# Mutants of a nanobody designed against an archease domain-containing protein

The target is an archease domain-containing protein from Euryarchaeota.

Target sequence: MSFEERDHTADILMHIRADGPAGLFADAGHALMKIMYKGTAKPLQEITITAAGPTLDHLLHVFLSDLLFESEVRNLVFCEFEFIFGEGEVTAILRGEPFNPSVHGGGAEVKGISWHGLFIKSEQDGLTCDILFDV

Starting nanobody, numbered sequentially along the chain: QVQLVESGGGLVQAGGSLRLSCAASGFTVSDYQMAWYRQAPGKQRELVAAILPSGNTYYADFVKGRFTISRGNAKNTVYLQMNSLSVEDTAVYYCATNEITPDLRPKQYWGQGTQVTVSS

In silico complex, binder last:
Amino acid sequence: MSFEERDHTADILMHIRADGPAGLFADAGHALMKIMYKGTAKPLQEITITAAGPTLDHLLHVFLSDLLFESEVRNLVFCEFEFIFGEGEVTAILRGEPFNPSVHGGGAEVKGISWHGLFIKSEQDGLTCDILFDV
Amino acid sequence: QVQLVESGGGLVQAGGSLRLSCAASGFTVSDYQMAWYRQAPGKQRELVAAILPSGNTYYADFVKGRFTISRGNAKNTVYLQMNSLSVEDTAVYYCATNEITPDLRPKQYWGQGTQVTVSS
């Protein structure tokens, strides 16, 4: 009887810093796209998604999880992000283009966004957050 | 102190137009997300339109093509031009902004609202 431990992709931890919530969410969205895809994308198509939650931490996690899902299901690579914050919700306006293997291929497969250690901290001049991507 | 004062509501016949104004004080409207919401009797408040600091705009699906959000930065005022009004547009309309002072909970600041009534 034999078994062996096999190599696996290490998860990716990103540190995000921004002046406010809209910038933090945009930088997090860009970080996810940079993990998933290579190259750059053009803002040729637009979709809108809405996330609900009681805190900015919850909204960010739901937003990133929905972004991951929509990018994969629609086969779109997003490059522009705008946000409308409401009471207990955020509407994200996403712009991008269809996935092209010769331009965007060779990124990592992201399985999900971890809740572990996901806390937005308010600092003197803005917001920070560590985000763990499961790859 | 943040204050938002809506005006320009009233009674209008279906197919008519109204222009709502939201005068803001305590902050600069071009620096923040500004939005219009509405609440009809027995319904939840719903987003109608928003204008971002960039100048980009958003409209809910139910108002596409009929309403236009804009701002007059010299007057520190946000507008909602409402055309082709129908009875379903009858509601109290609220001006809102958020994150004037950053908060880890998503919160908004609201005006007192202006009544829009559309008669058939």

All structures, and every gain, loss or tie described here, are computed rather than measured.

## 1. Histidine in place of Leu52

Leu52, in the binder's CDR2, rests against target Glu82. With histidine here, the mutant comes out behind the starting sequence in the prediction and is dropped. No reliable pose is obtained, so contacts cannot explain the loss.

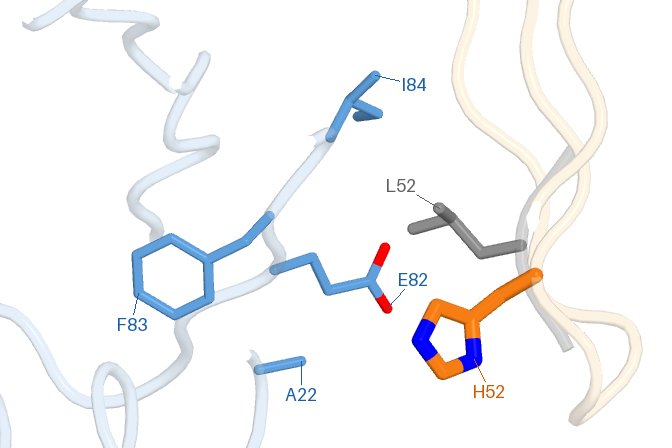
Histidine (orange) in place of Leu52 (gray), with target Glu82, Phe83 and Ile84 (blue). Only one of the repeated predictions is pictured each time, with dashes for its possible hydrogen bonds; the description keeps to bonds found in a majority of the models.

## 2. Serine in place of Asn56

Binder Asn56, also in CDR2, lies against Glu82 on a target strand and hydrogen-bonds to it. Serine comes out ahead in the prediction and enters the parent sequence, on which subsequent mutants are built. It keeps the hydrogen bond without the packing, which suggests that a compact donor suits this carboxylate.

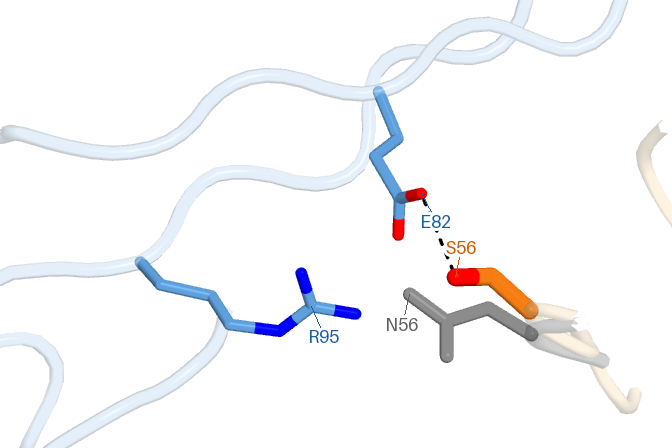
Serine in place of Asn56, with target Glu82 and Arg95.

## 3. Arginine in place of Leu52, tryptophan in place of Ile100

Binder Leu52 contacts target Glu82, while Ile100 in CDR3 only grazes target Pro21. The prediction puts the double mutant far behind the parent sequence, and neither mutation is kept. Its placement on the target is too uncertain to interpret, and the loss cannot be assigned to either change alone.

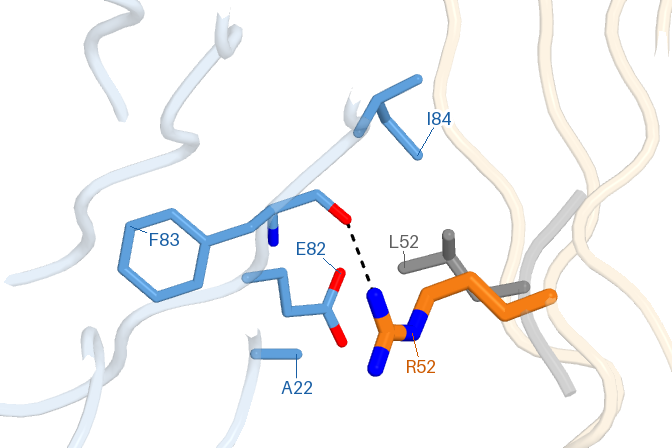
Arginine in place of Leu52, with target Glu82, Phe83 and Ile84.

## 4. Phenylalanine in place of Ile100

Binder Ile100, with its marginal contact to Pro21 on a target helix, now changes alone. This mutant comes out ahead and becomes the parent sequence. The ring lies against target Pro21 and Phe85, probably covering nonpolar surface that isoleucine cannot reach. Elsewhere, binder Leu104 gains contact with target Leu127, and binder Arg105 loses its hydrogen bond to the backbone of target Pro54.

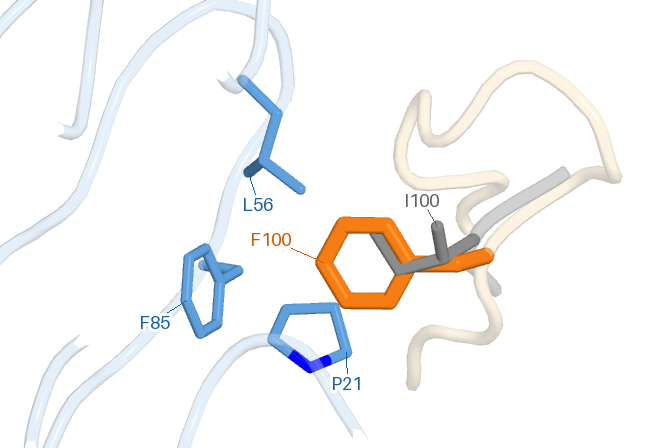
Phenylalanine in place of Ile100, with target Pro21, Leu56 and Phe85.

## 5. Arginine in place of Asn98

In CDR3, Asn98 hydrogen-bonds to the backbone of target Phe85. Arginine falls far behind in the prediction, so asparagine stays. The new side chain lies along target Phe85 and Gly86 and bonds to the Gly86 backbone, while the backbone of binder Pro102 bonds to target Ser122. These added contacts do not explain the loss, though confining a long, charged side chain here may be costly.

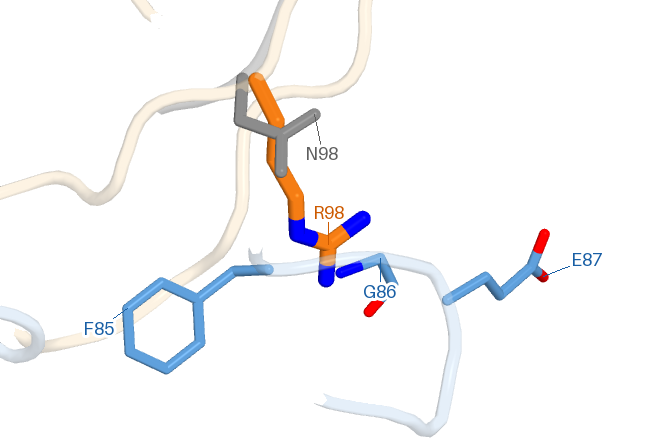
Arginine in place of Asn98, with target Phe85, Gly86 and Glu87.

## 6. Serine in place of Tyr58

Tyr58 in CDR2 spans the target strand residues Thr48, Ile84 and Thr91. The serine mutant comes out far behind and is set aside. Serine touches only target Ile93, and binder Ser56 loses a hydrogen bond that it makes to target Arg95 in the parent sequence. A new bond from the backbone of binder Gln108 to target Glu87 apparently cannot make up for the missing ring.

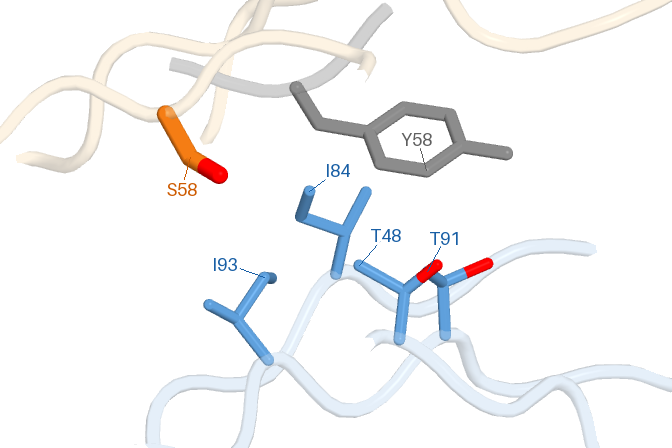
Serine in place of Tyr58, with target Thr48, Ile84, Thr91 and Ile93.

## 7. Asparagine in place of Tyr58

The same binder tyrosine, covering target Thr48, Ile84 and Thr91, is exchanged for an amide. Again the prediction places the mutant far behind, and tyrosine is retained. Asparagine reaches only Ile84, although binder Gln33 gains packing against target Phe85. Together with serine, this suggests that small polar groups cover too little of the strand surface.

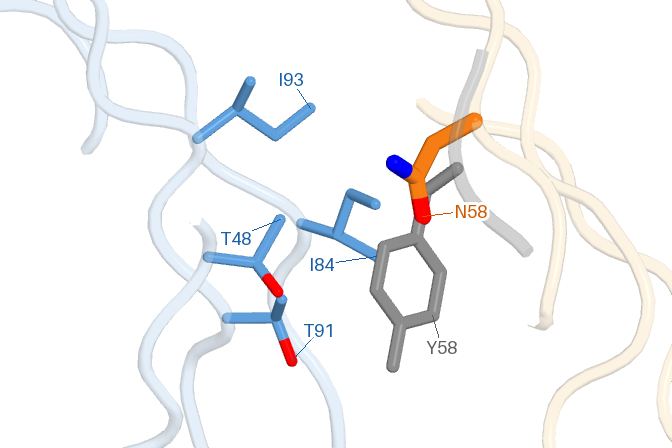
Asparagine in place of Tyr58, with target Thr48, Ile84, Thr91 and Ile93.

## 8. Valine in place of Phe100

Binder Phe100 bridges target Pro21 and Phe85. Valine comes out behind, leaving the parent sequence unchanged. It touches Pro21 but not Phe85, supporting the idea that reach matters at this position. Binder Tyr58 picks up target Ile93, but binder Ser56 and Leu104 lose their links to target Arg95 and Leu127, respectively.

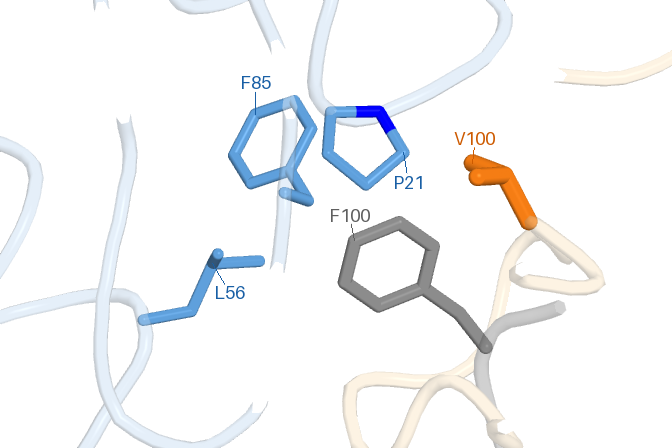
Valine in place of Phe100, with target Pro21, Leu56 and Phe85.

## 9. Tyrosine in place of Gln108

Gln108 in CDR3 sits against target Gly86. In the prediction, tyrosine comes out ahead, and it is carried forward. It hydrogen-bonds to the Gly86 backbone and contacts both Gly86 and the adjoining target loop residue Glu87. Binder Gln33 also gains packing with target Phe85, and binder Leu52 with target Phe83, so the benefit may reflect a closer fit along the strand.

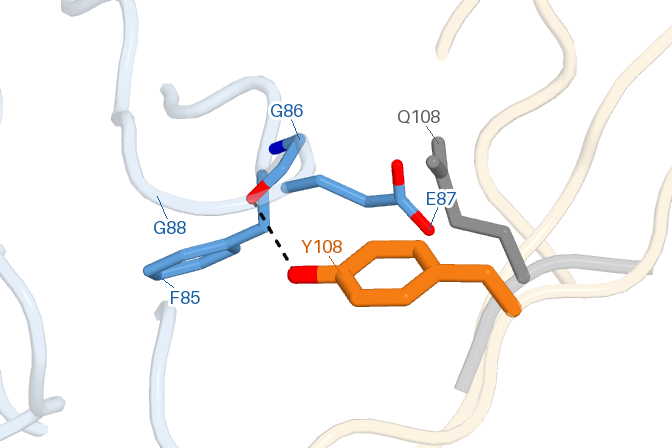
Tyrosine in place of Gln108, with target Phe85 through Gly88.

## 10. Glutamine in place of Ser56

Binder Ser56 hydrogen-bonds to target Glu82 and Arg95. Glutamine leaves the mutant far behind the parent sequence and is not kept. It touches Glu82 but makes neither bond, and binder Ser54 loses its own bond to Glu82. Packing also shifts, with gains at target Ile84 and Ile93 and losses at Phe83 and Phe85. The longer side chain probably disrupts a closely spaced polar network.

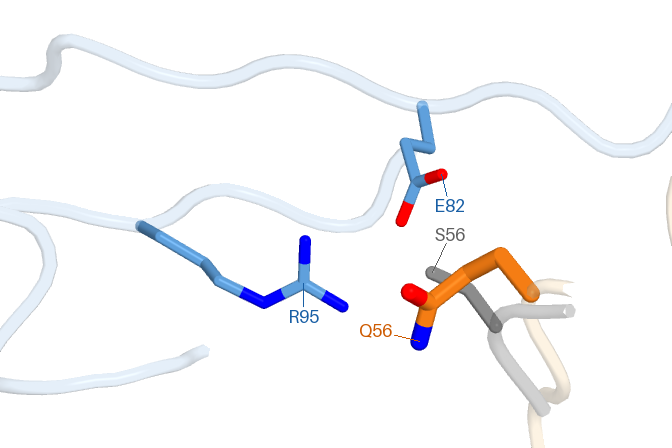
Glutamine in place of Ser56, with target Glu82 and Arg95.

## 11. Leucine in place of Asn98, methionine in place of Tyr108

Binder Asn98 bonds to the backbone of target Phe85, while binder Tyr108 bonds to that of target Gly86 and lies against Gly86 and Glu87. Together the mutations come out ahead in the prediction, and both join the parent sequence.

Leu98 now rests on target Phe85 and Met108 on target Glu87, without either hydrogen bond. Binder Leu52 adds contact with target Ile84, and binder Pro106 with target Glu87. Nonpolar packing may outweigh the lost bonds, but neither mutation can be credited separately.

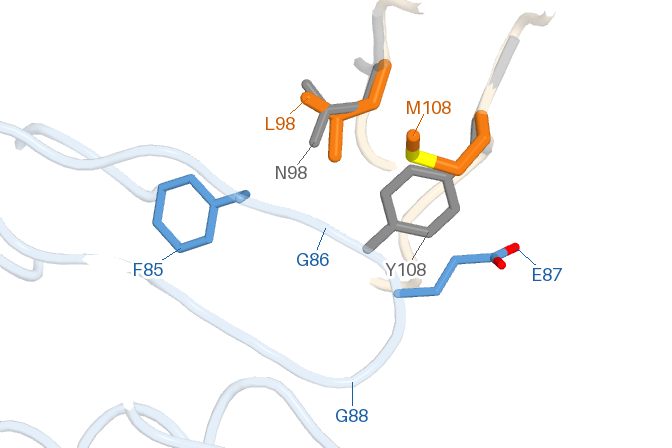
Methionine in place of Tyr108 and leucine in place of Asn98, with target Phe85 through Gly88.

## 12. Isoleucine in place of Leu104

Leu104 in CDR3 meets a hydrophobic patch formed by target Leu56, Ile120 and Leu127. The mutant comes out about level with the parent sequence, which keeps leucine. Isoleucine reaches the same residues, although binder Phe100 loses a contact with target Leu56. The patch seems to accept either branching pattern.

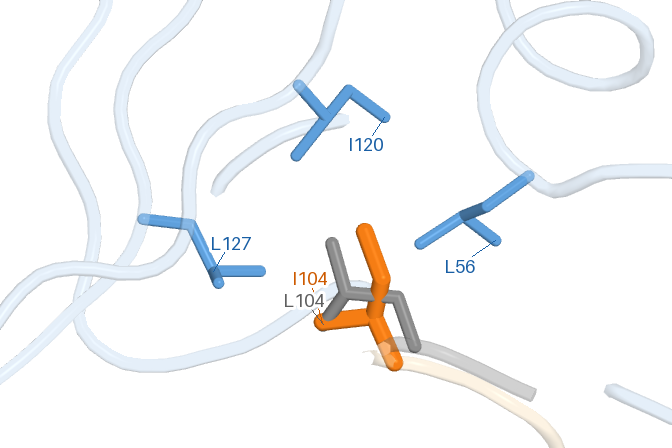
Isoleucine in place of Leu104, with target Leu56, Ile120 and Leu127.

## 13. Phenylalanine in place of Tyr58

This mutation removes the hydroxyl from the binder ring that covers target Thr48, Ile84 and Thr91. The prediction is essentially unchanged, and tyrosine stays. Phenylalanine preserves all of those contacts. Set beside the serine and asparagine mutants, this implies that the ring matters and the hydroxyl is dispensable.

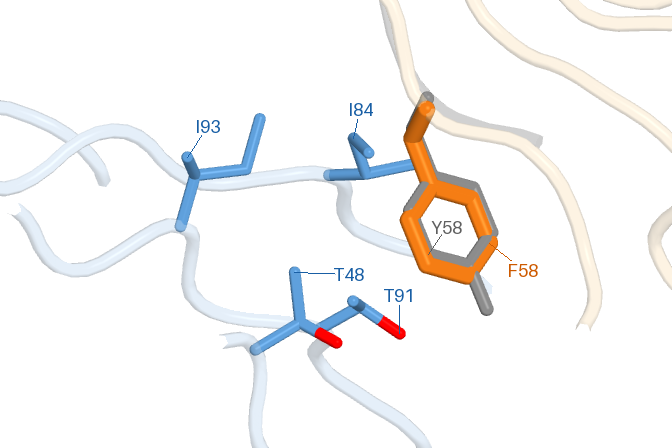
Phenylalanine in place of Tyr58, with target Thr48, Ile84, Thr91 and Ile93.

## 14. Valine in place of Pro106

Pro106 in CDR3 touches target Glu87. Valine comes out neither clearly ahead nor behind and is not adopted. Its contact moves to target Gly86, and binder Gln33 loses its packing against target Phe85. Proline's rigid ring therefore appears unnecessary here.

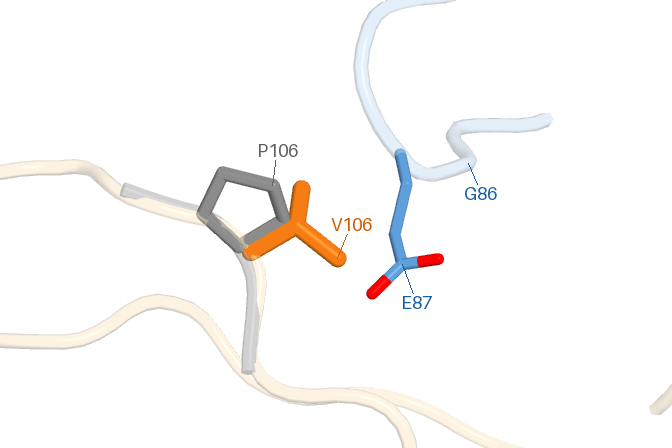
Valine in place of Pro106, with target Gly86 and Glu87.

## 15. Threonine in place of Ser54

Ser54 in CDR2 hydrogen-bonds to target Glu82. The prediction is roughly a tie, so the parent sequence retains serine. Threonine keeps the bond and adds packing against Glu82, suggesting that the shared hydroxyl suffices and the extra methyl contributes little.

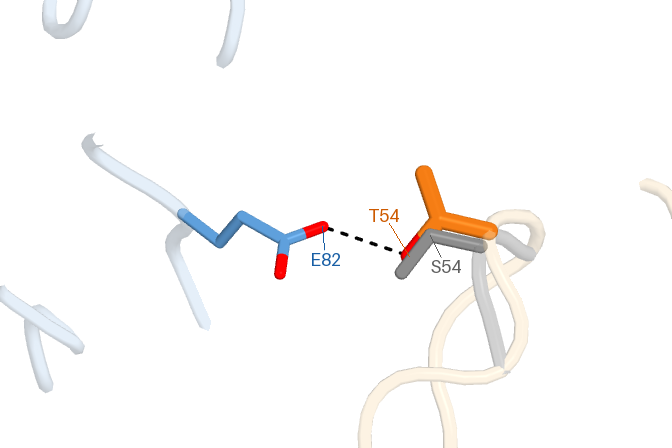
Threonine in place of Ser54, with target Glu82.

## 16. Tryptophan in place of Ser56

Binder Ser56, the hydrogen-bond partner of target Glu82 and Arg95, is exchanged for a large aromatic residue. This mutant comes out far behind in the prediction and is discarded. Tryptophan lies against both residues but bonds to neither. Binder Leu47 and Tyr58 gain contacts, while binder Leu52 loses target Phe83 and Ile84, and binder Gln33 loses packing with target Phe85. As with glutamine, added bulk seems to cost hydrogen bonds and disturb neighboring contacts.

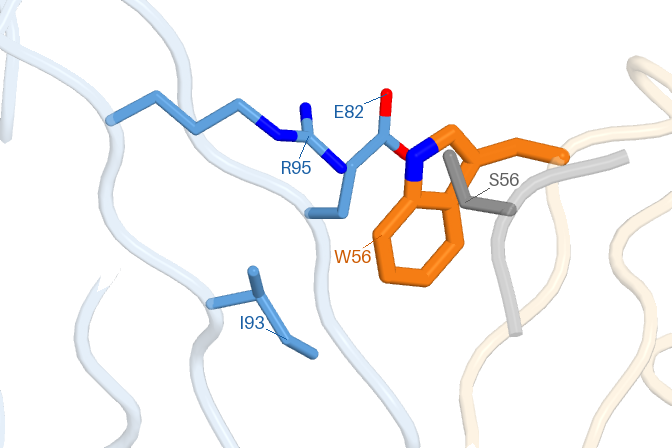
Tryptophan in place of Ser56, with target Glu82, Ile93 and Arg95.

## Final sequence and predicted preferences of the target

Mutant 11 is the best design overall and comes out far ahead of the start, with a confidently predicted interface. It carries serine in place of Asn56, leucine in place of Asn98, phenylalanine in place of Ile100 and methionine in place of Gln108.

Final nanobody: QVQLVESGGGLVQAGGSLRLSCAASGFTVSDYQMAWYRQAPGKQRELVAAILPSGSTYYADFVKGRFTISRGNAKNTVYLQMNSLSVEDTAVYYCATLEFTPDLRPKMYWGQGTQVTVSS

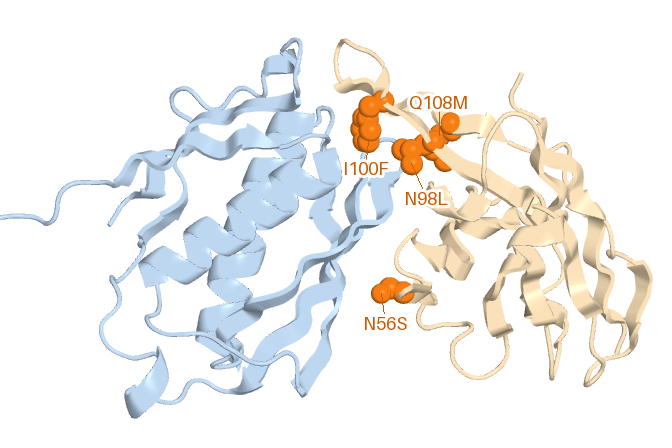
The final complex, with the target in pale blue, the binder in pale orange and side chains that differ from the start as orange spheres.

The predictions favor a binder that follows the target from Glu82 to Glu87, with small polar groups at one end and mostly nonpolar packing along the rest. Target Glu82 is best served by short hydroxyl side chains: serine or threonine at binder position 54, and serine at 56, which also bonds to target Arg95. Binder Leu52 and an aromatic ring at 58, either tyrosine or phenylalanine, cover the surface around target Ile84. Binder Gln33 and Ala50 also contact Ile84, and Gln33 bonds to the target Phe85 backbone, but neither position is varied.

In CDR3, the predictions favor phenylalanine at 100 to bridge target Pro21 and Phe85, and leucine at 98 paired with methionine at 108. Leucine or isoleucine at 104 suits the patch of target Leu56, Ile120 and Leu127, and binder position 106 accepts proline or valine.

On the binder, the predictions disfavor glutamine or tryptophan at 56, small polar residues at 58, arginine at 98, valine at 100, histidine at 52, and the combination of arginine at 52 with tryptophan at 100.